# An antibody Fv against a Myxococcales HU family DNA-binding protein

Target, an HU family DNA-binding protein from a Myxococcales bacterium: MTRKELVTALRDRIAEGEFGPELALLRRSDIAALLDLTFETIGEAIAADGRFSLPGFGTFTAKTIPARPGRNPRTGEAIMIGEQRSIAFKPSDRLKGL

Starting antibody Fv: VH: QVQLQQPGAELVRPGASVKLSCKASGYTFTIYDMNWFKQRPDQGLEWIGRIDPFNGKTHYNQKFKDKAILTVDRSSSTAYMQLSSLTSEDSAVYYCTRLKMVFSPSYGFGYWGQGTSVTVSS VL: DVVMTQTPLSLPVSLGDQASISCRSSQTLLDYDDDNLLHWYLQKPGQSPKLLIYKASNRASGVPDRFSGSGSGTDFTLKISRVEAEDLGVYFCSQSYSESPTFGGGTKLEIK

Modelled complex:
């Protein structure tokens, strides 16, 4: 499933009346913007707090890997490896049971 | 509230260098690339380049590769642009700017500094 | 680089007139999500640019409904249904399709 397909699926569920008449006023572009803002906000939370948790779905966790010495694999010369991020997702038990 | 604060003006001599600052507040500094633009009078905006504040990685417009050096100081949430070998053609307003969103297809540049007017007097 | 061409370069109007500004790109700005990665900015005198329209037709927060954007692919239009004094300034289109963003040369909206 792509972002485009997810936006379509959300629009279709709203059109079926799942969340009442106020949501039925949303245009496709409104749904897309809300989806994009949701992931933007989650990304900011992960960067600022090191985690984002949605109970019943899972938890994203971040850590920063400091800049460190390394080796050029072609020459064997010492180099500096820049700072990196590592992001992990731990699914909830509910999500694992799908 | 997102804010990008730039000094208003810089007066410099030909052949010198200048280091322009852009202090960010109201958001997580390291998640969003900082972009820089040049605007000369009666002309459009030219993209100079961008820097990832997390790791310092830069991407430059080829036109500015030998003119501009982008850096950051994460501890002060400040981005810098150094312009070298200044000539009258470098006299312009320089903006720092941030995209509205970083994880989605582009929504354009949503947040702009006030701009720094650089004047190179001969 | 993606070349952005705006017309007209200057647009004199009376208050209350309709205004129309054209922007053409040297290549399609339509992405794989069917989004047009074309944006409109207003730069008022002495100010930085302000985003007005994103993705060709979506008004940014706080932008009045007298502003509307249209077009797709390579040809785009910004319309102002009833020009007010606060609308005066230079309008720019820009693209975010490529890694190197580019702007049009601008259209100055000014009083006759």

Numbering is sequential along each chain rather than by an antibody convention. The binding verdicts rest on predicted structures, so structures and outcomes alike are computed, not measured.

The site is mostly helical. The heavy chain lies along the target's stretch from Asp36 to Ala48, which includes Glu40 and Glu44, and reaches a neighboring patch formed by Glu83, Gln84 and Arg85. Light-chain aspartates face the target's Arg3 and Lys4. Each variant is built on, and compared with, the best design so far, called the incumbent.

## Heavy-chain loops and light-chain position 33

The first variant combines heavy-chain V102F and P105F with light-chain D33G, and its predicted hold on the target is looser. In the incumbent, the Val102 backbone hydrogen-bonds to target Glu40, Pro105 makes no stable contact, and Asp33 forms a salt bridge with target Arg3. The variant cannot be placed reliably, so the cause is unresolved.

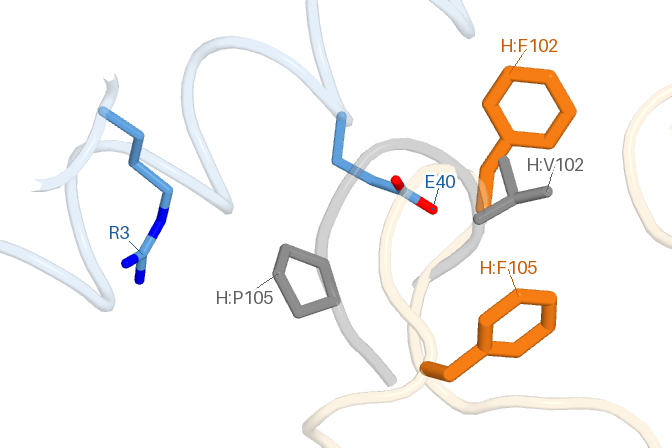
Heavy-chain V102F and P105F with target Arg3 and Glu40; close-ups show old side chains in gray, new ones in orange and target residues in blue. The close-ups each come from a single predicted structure, whose polar contacts are dashed; the discussion ignores those that don't recur across predictions.

Carrying heavy-chain T28I with light-chain D33L and N58D, the Fv is predicted to be a weaker binder than the incumbent. Thr28 only grazes target Ala47 and Ala48, and Asn58 is similarly marginal at Ser29. No dependable pose emerges. Leucine cannot keep the salt bridge to Arg3, a plausible but unisolated cost.

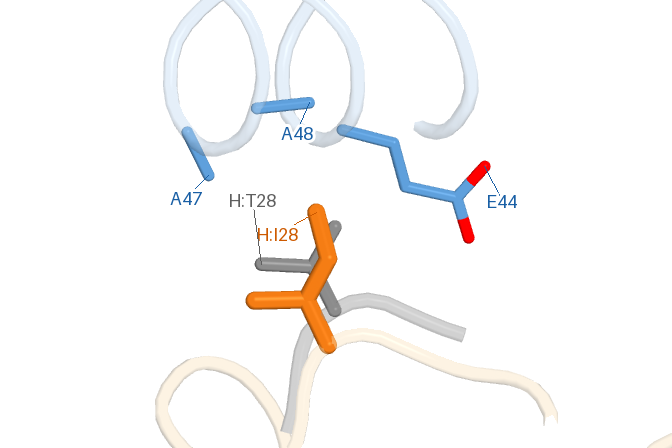
Heavy-chain T28I with target Glu44, Ala47 and Ala48.

With heavy-chain Y32R and F103H and light-chain D33W applied, predicted binding is greatly reduced. These swaps replace Tyr32, which hydrogen-bonds to target Glu40 and Glu44, Phe103, which rests on Glu40 and Gly43, and the aspartate paired with Arg3. The new pose is too uncertain to separate their effects.

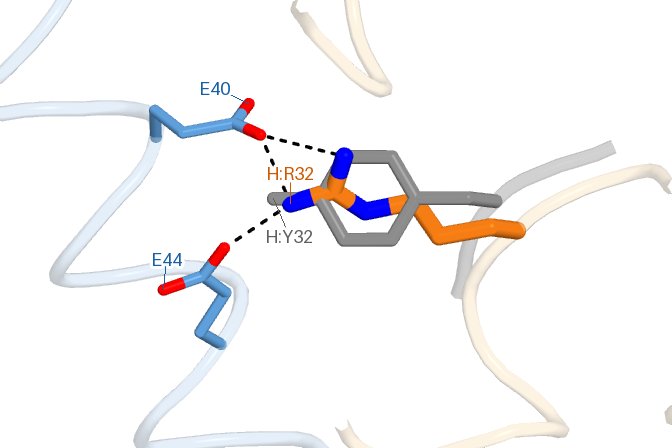
Heavy-chain Y32R with target Glu40 and Glu44.

## The helical face and its flanks

In a word, the prediction for heavy-chain T28E is better. Glu28 packs against target Ala47, which threonine only brushes. Heavy-chain Thr30 gains a hydrogen bond to target Arg85, while Ile31 loses its packing on Ala47. Glu28 forms no salt bridge, so the benefit may come from its reach and a resettling of the loop. This variant becomes the incumbent.

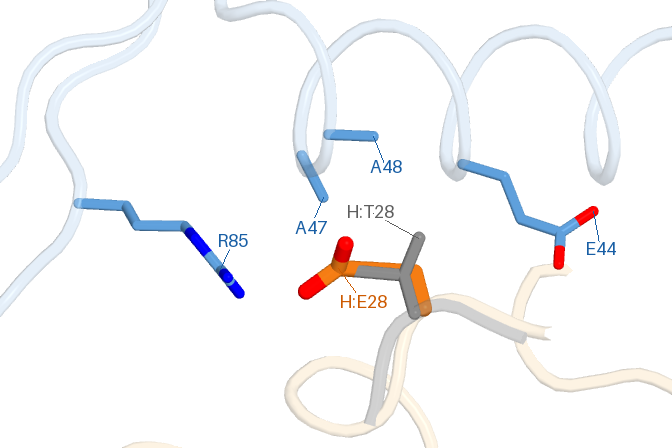
Heavy-chain T28E with target Glu44, Ala47, Ala48 and Arg85.

The heavy-chain V102L variant looks, in the model, like a worse binder than the incumbent. Both residues hydrogen-bond to target Glu40 through the backbone. Heavy-chain Ile31 regains Ala47 and Phe103 reaches target Phe39, but Glu28 comes off Ala47. These mixed shifts do not clearly explain the decline.

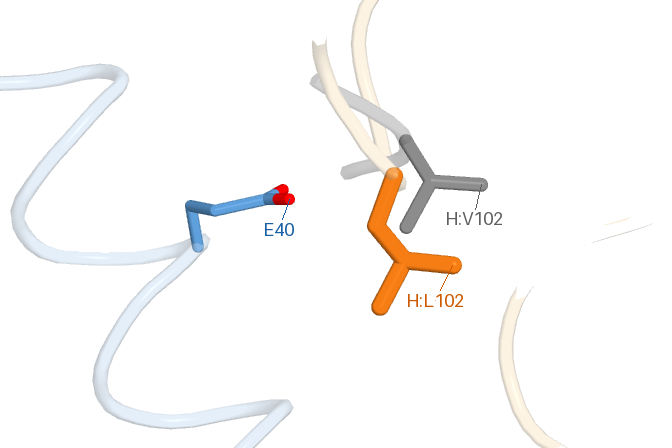
Heavy-chain V102L with target Glu40.

The modeled complex suggests that heavy-chain F54I with light-chain D34N and K55R leaves binding about unchanged. Ile54 gives up most of the phenylalanine's packing on target Glu83, Gln84 and Arg85. Asn34 loses the salt bridge to Lys4, and Arg55, like the lysine, sits near the like-charged Arg3. Light-chain Asp33 and Asp35 lose their salt bridges to Arg3 but engage Lys4, through a backbone hydrogen bond and a salt bridge respectively, which may compensate. The incumbent stays.

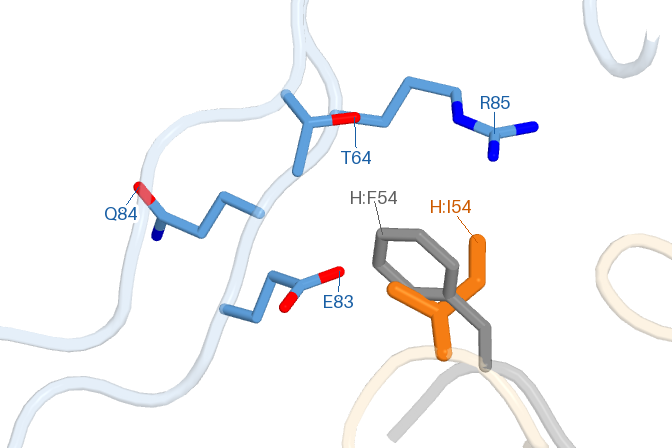
Heavy-chain F54I with target Thr64, Glu83, Gln84 and Arg85.

Heavy-chain I31M, V102H and S104F come next, and the predicted hold on the target is tighter. Where Ile31 packs on target Glu44, the longer, flexible Met31 also covers Gly43 and Ala47. His102 keeps the backbone bond to Glu40. Phe104 retains serine's packing on Asp36 and adds Phe39, although heavy-chain Met101 leaves Asp36. Broader nonpolar coverage of the helix is a plausible explanation, but this variant cannot apportion credit. All three swaps are carried forward.

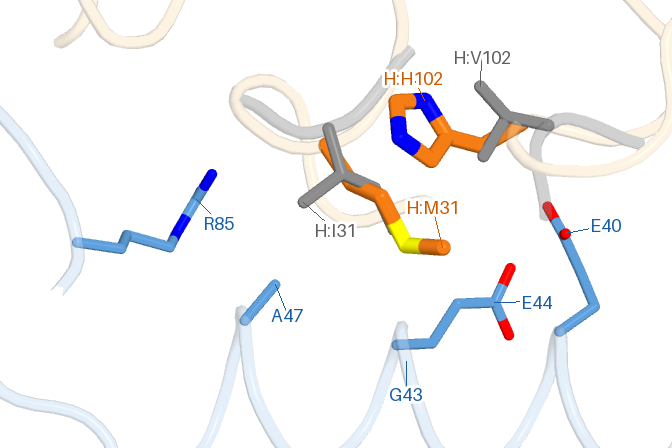
Heavy-chain I31M and V102H with target Glu40, Gly43, Glu44, Ala47 and Arg85.

## Charged and polar positions across the interface

Carrying heavy-chain K100R, the Fv is expected to bind about as well as the incumbent. Lysine and arginine are both positive and both only skim target Glu40, so little changes. The swap is not kept.

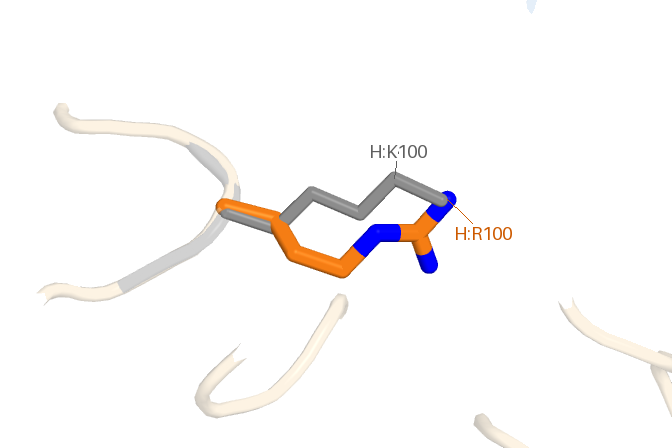
Heavy-chain K100R, with no target residue close enough to draw.

With heavy-chain K100R, F104K and Y107R applied, computed binding is sharply reduced. The incumbent's Phe104 lies on target Asp36 and Phe39, and Tyr107 packs on and hydrogen-bonds to Asp36. The variant has no trustworthy pose. Since K100R alone is neutral, suspicion falls on the other two swaps: positive charge near an acidic surface apparently does not replace these rings.

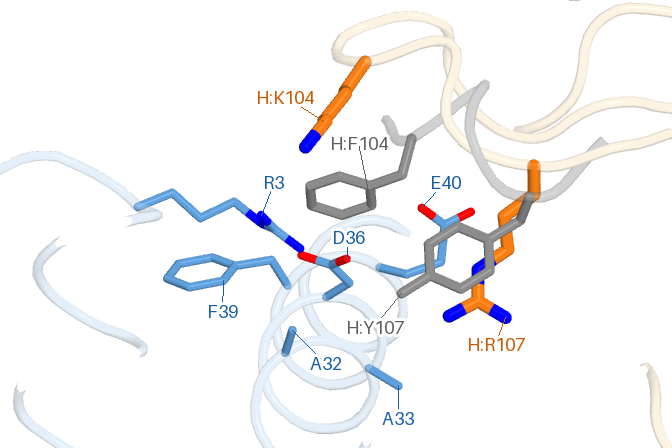
Heavy-chain F104K and Y107R, laid onto the earlier design's pose, with target Arg3, Ala32, Ala33, Asp36, Phe39 and Glu40.

The one-word prediction for heavy-chain Y32T, N55A and M101Q is worse. Thr32 loses tyrosine's packing and hydrogen bonds at target Glu40 and Glu44, probably because it is too short. Gln101 keeps Glu40 but loses the nonpolar contact with Leu37, and position 55 remains marginal at Glu83. A new backbone bond from heavy-chain Glu28 to Glu44 and packing of Met31 on Glu40 seem insufficient to compensate.

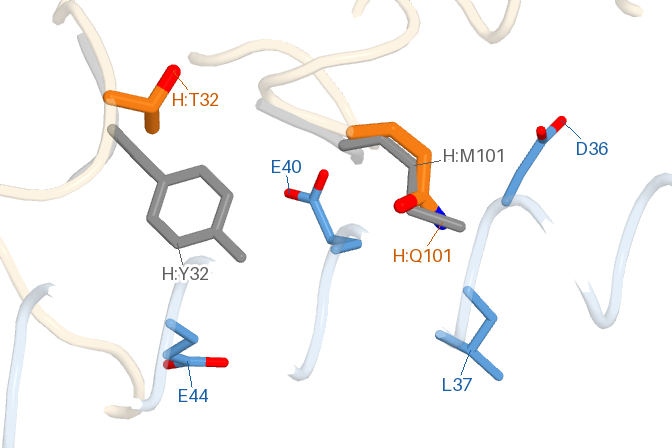
Heavy-chain M101Q and Y32T with target Asp36, Leu37, Glu40 and Glu44.

The variant with heavy-chain T30Y and light-chain D33E and K55Y looks like a poorer binder in the prediction. Tyr30 trades the hydrogen bond to target Arg85 for packing and a bond to the backbone of Ala47. Glu33 keeps the Arg3 salt bridge and adds contact with Lys4, but light-chain Asp34 loses its salt bridge to that lysine. Tyr55 removes a like charge near Arg3 along with a salt bridge to Asp36. The lost polar pairings may outweigh the gains.

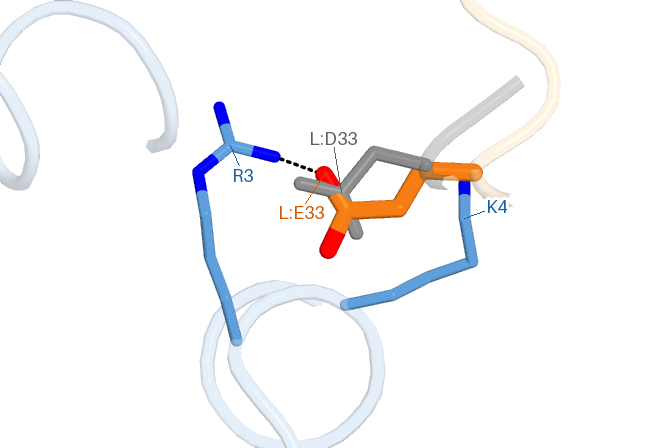
Light-chain D33E with target Arg3 and Lys4.

The modeled complex suggests that heavy-chain D33P makes no real difference to binding. Neither residue makes lasting contact with the target. Heavy-chain Met31 gains packing on target Glu40, and Phe54 on Thr64, without evident benefit. The incumbent is retained.

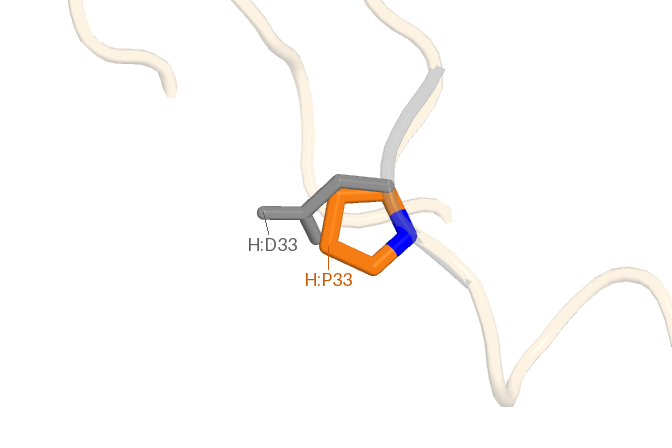
Heavy-chain D33P, with no target residue close enough to draw.

## CDR-H3 and CDR-H1 against the helix

The next swap is heavy-chain F103A, and the predicted hold is far looser. Alanine keeps the backbone hydrogen bond to target Glu40 but loses the packing on Phe39, Glu40 and Gly43. Glycine has no side chain, so it probably leaves a flat patch of helix that a ring can cover and a methyl group cannot.

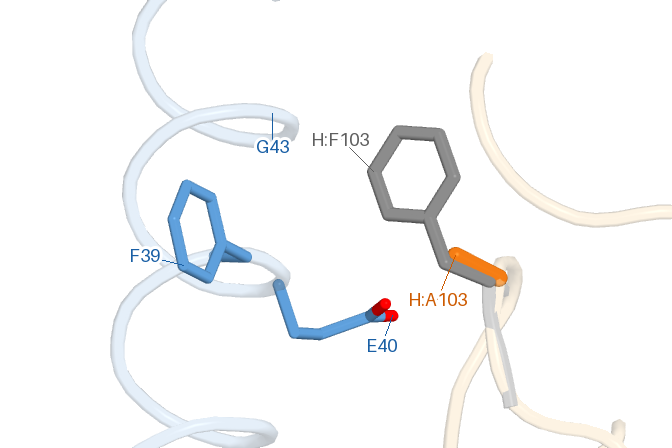
Heavy-chain F103A with target Phe39, Glu40 and Gly43.

Carrying heavy-chain H102V, the Fv is predicted to be weaker than the incumbent. This reversion isolates one of the three swaps adopted together and indicates that histidine contributes. The contacts do not show why: the backbone bond to target Glu40 persists, and heavy-chain Met101 even regains Asp36. Size alone is an unlikely reason, since leucine fares worse than valine in the earlier comparison.

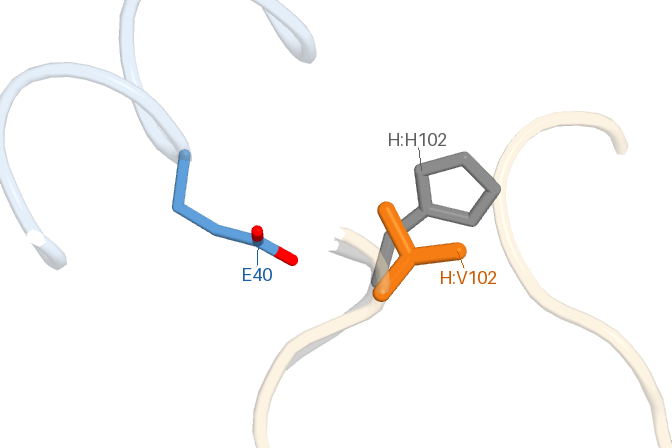
Heavy-chain H102V with target Glu40.

With heavy-chain F103N and F104L and light-chain D33S applied, expected binding is much reduced. The swaps remove the rings that cover target Asp36, Phe39, Glu40 and Gly43, along with the charge paired with Arg3. No credible pose results. The outcome is consistent with F103A, though the other swaps may share responsibility.

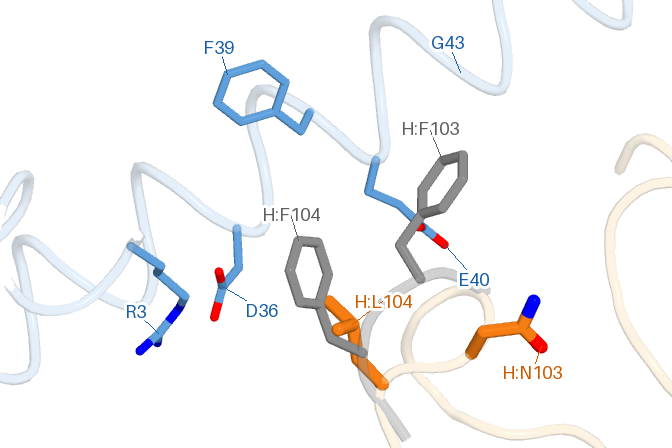
Heavy-chain F104L and F103N with target Arg3, Asp36, Phe39, Glu40 and Gly43.

In brief, the prediction for heavy-chain M31Y, N55K and M101N is far worse. Tyr31 keeps methionine's contacts and adds packing and a hydrogen bond at target Glu40. Asn101 loses Leu37, and Lys55 still only grazes Glu83. Heavy-chain Glu28 gains contact with Glu44, and Phe104 with Arg3, but Phe103 loses its backbone bond to Glu40 and its packing on Glu40 and Gly43. Tyr31 may be crowding it out, although no variant tests this separately.

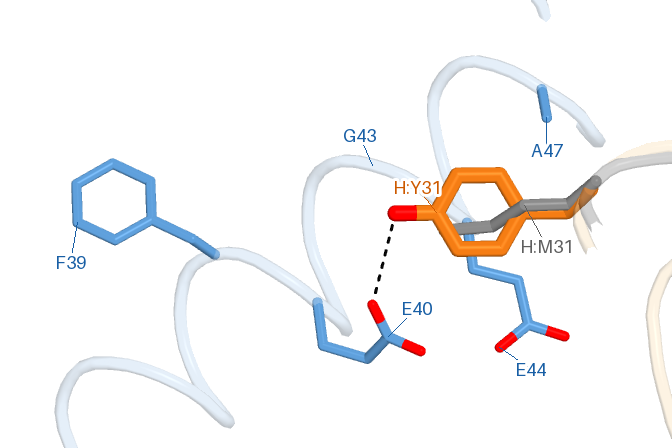
Heavy-chain M31Y with target Phe39, Glu40, Gly43, Glu44 and Ala47.

The heavy-chain E28W variant looks like a worse binder in the model. Trp28 packs on target Ala47 and Ala48, as glutamate does, and adds a hydrogen bond to the Ala47 backbone. However, heavy-chain Tyr32 loses its packing on Glu44, suggesting that the bulky indole disturbs the loop's fit.

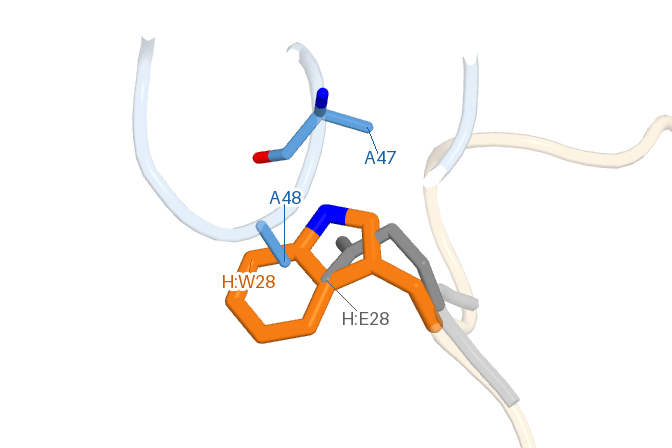
Heavy-chain E28W with target Ala47 and Ala48.

## What the target favors

The best design carries heavy-chain T28E, I31M, V102H and S104F on an unchanged light chain. Its predicted binding is far better than that of the starting Fv, and its modeled interface is moderately confident.

Final sequence: VH: QVQLQQPGAELVRPGASVKLSCKASGYEFTMYDMNWFKQRPDQGLEWIGRIDPFNGKTHYNQKFKDKAILTVDRSSSTAYMQLSSLTSEDSAVYYCTRLKMHFFPSYGFGYWGQGTSVTVSS VL: DVVMTQTPLSLPVSLGDQASISCRSSQTLLDYDDDNLLHWYLQKPGQSPKLLIYKASNRASGVPDRFSGSGSGTDFTLKISRVEAEDLGVYFCSQSYSESPTFGGGTKLEIK

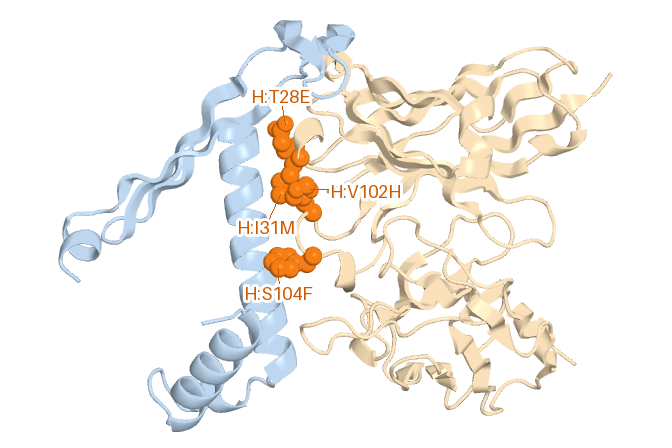
The whole final complex, with the target pale blue, the binder pale orange and side chains that differ from the start as orange spheres.

The predictions favor broad side-chain packing on the target's acidic helix. The clearest requirement is a large side chain, here phenylalanine, at heavy-chain 103, covering Phe39, Glu40 and Gly43. Single swaps also support heavy-chain His102 over valine, and Glu28 over threonine or tryptophan beside Ala47.

Evidence from combined swaps favors heavy-chain Phe104 and Tyr107 around Asp36, Tyr32 bonding to Glu40 and Glu44, and flexible, nonpolar methionines at 31 and 101. At the edges, the favored design pairs heavy-chain Thr30 with Arg85, light-chain Asp33 and Asp34 with Arg3 and Lys4, and light-chain Lys55 with Asp36. Heavy-chain 33 and 100, and possibly 54, tolerate the changes tried.

The predictions argue against shrinking heavy-chain 103, trading the interface rings for positive charges, shortening Met101 to a polar residue, and adding bulk to CDR-H1 that gains local contacts at a neighbor's expense.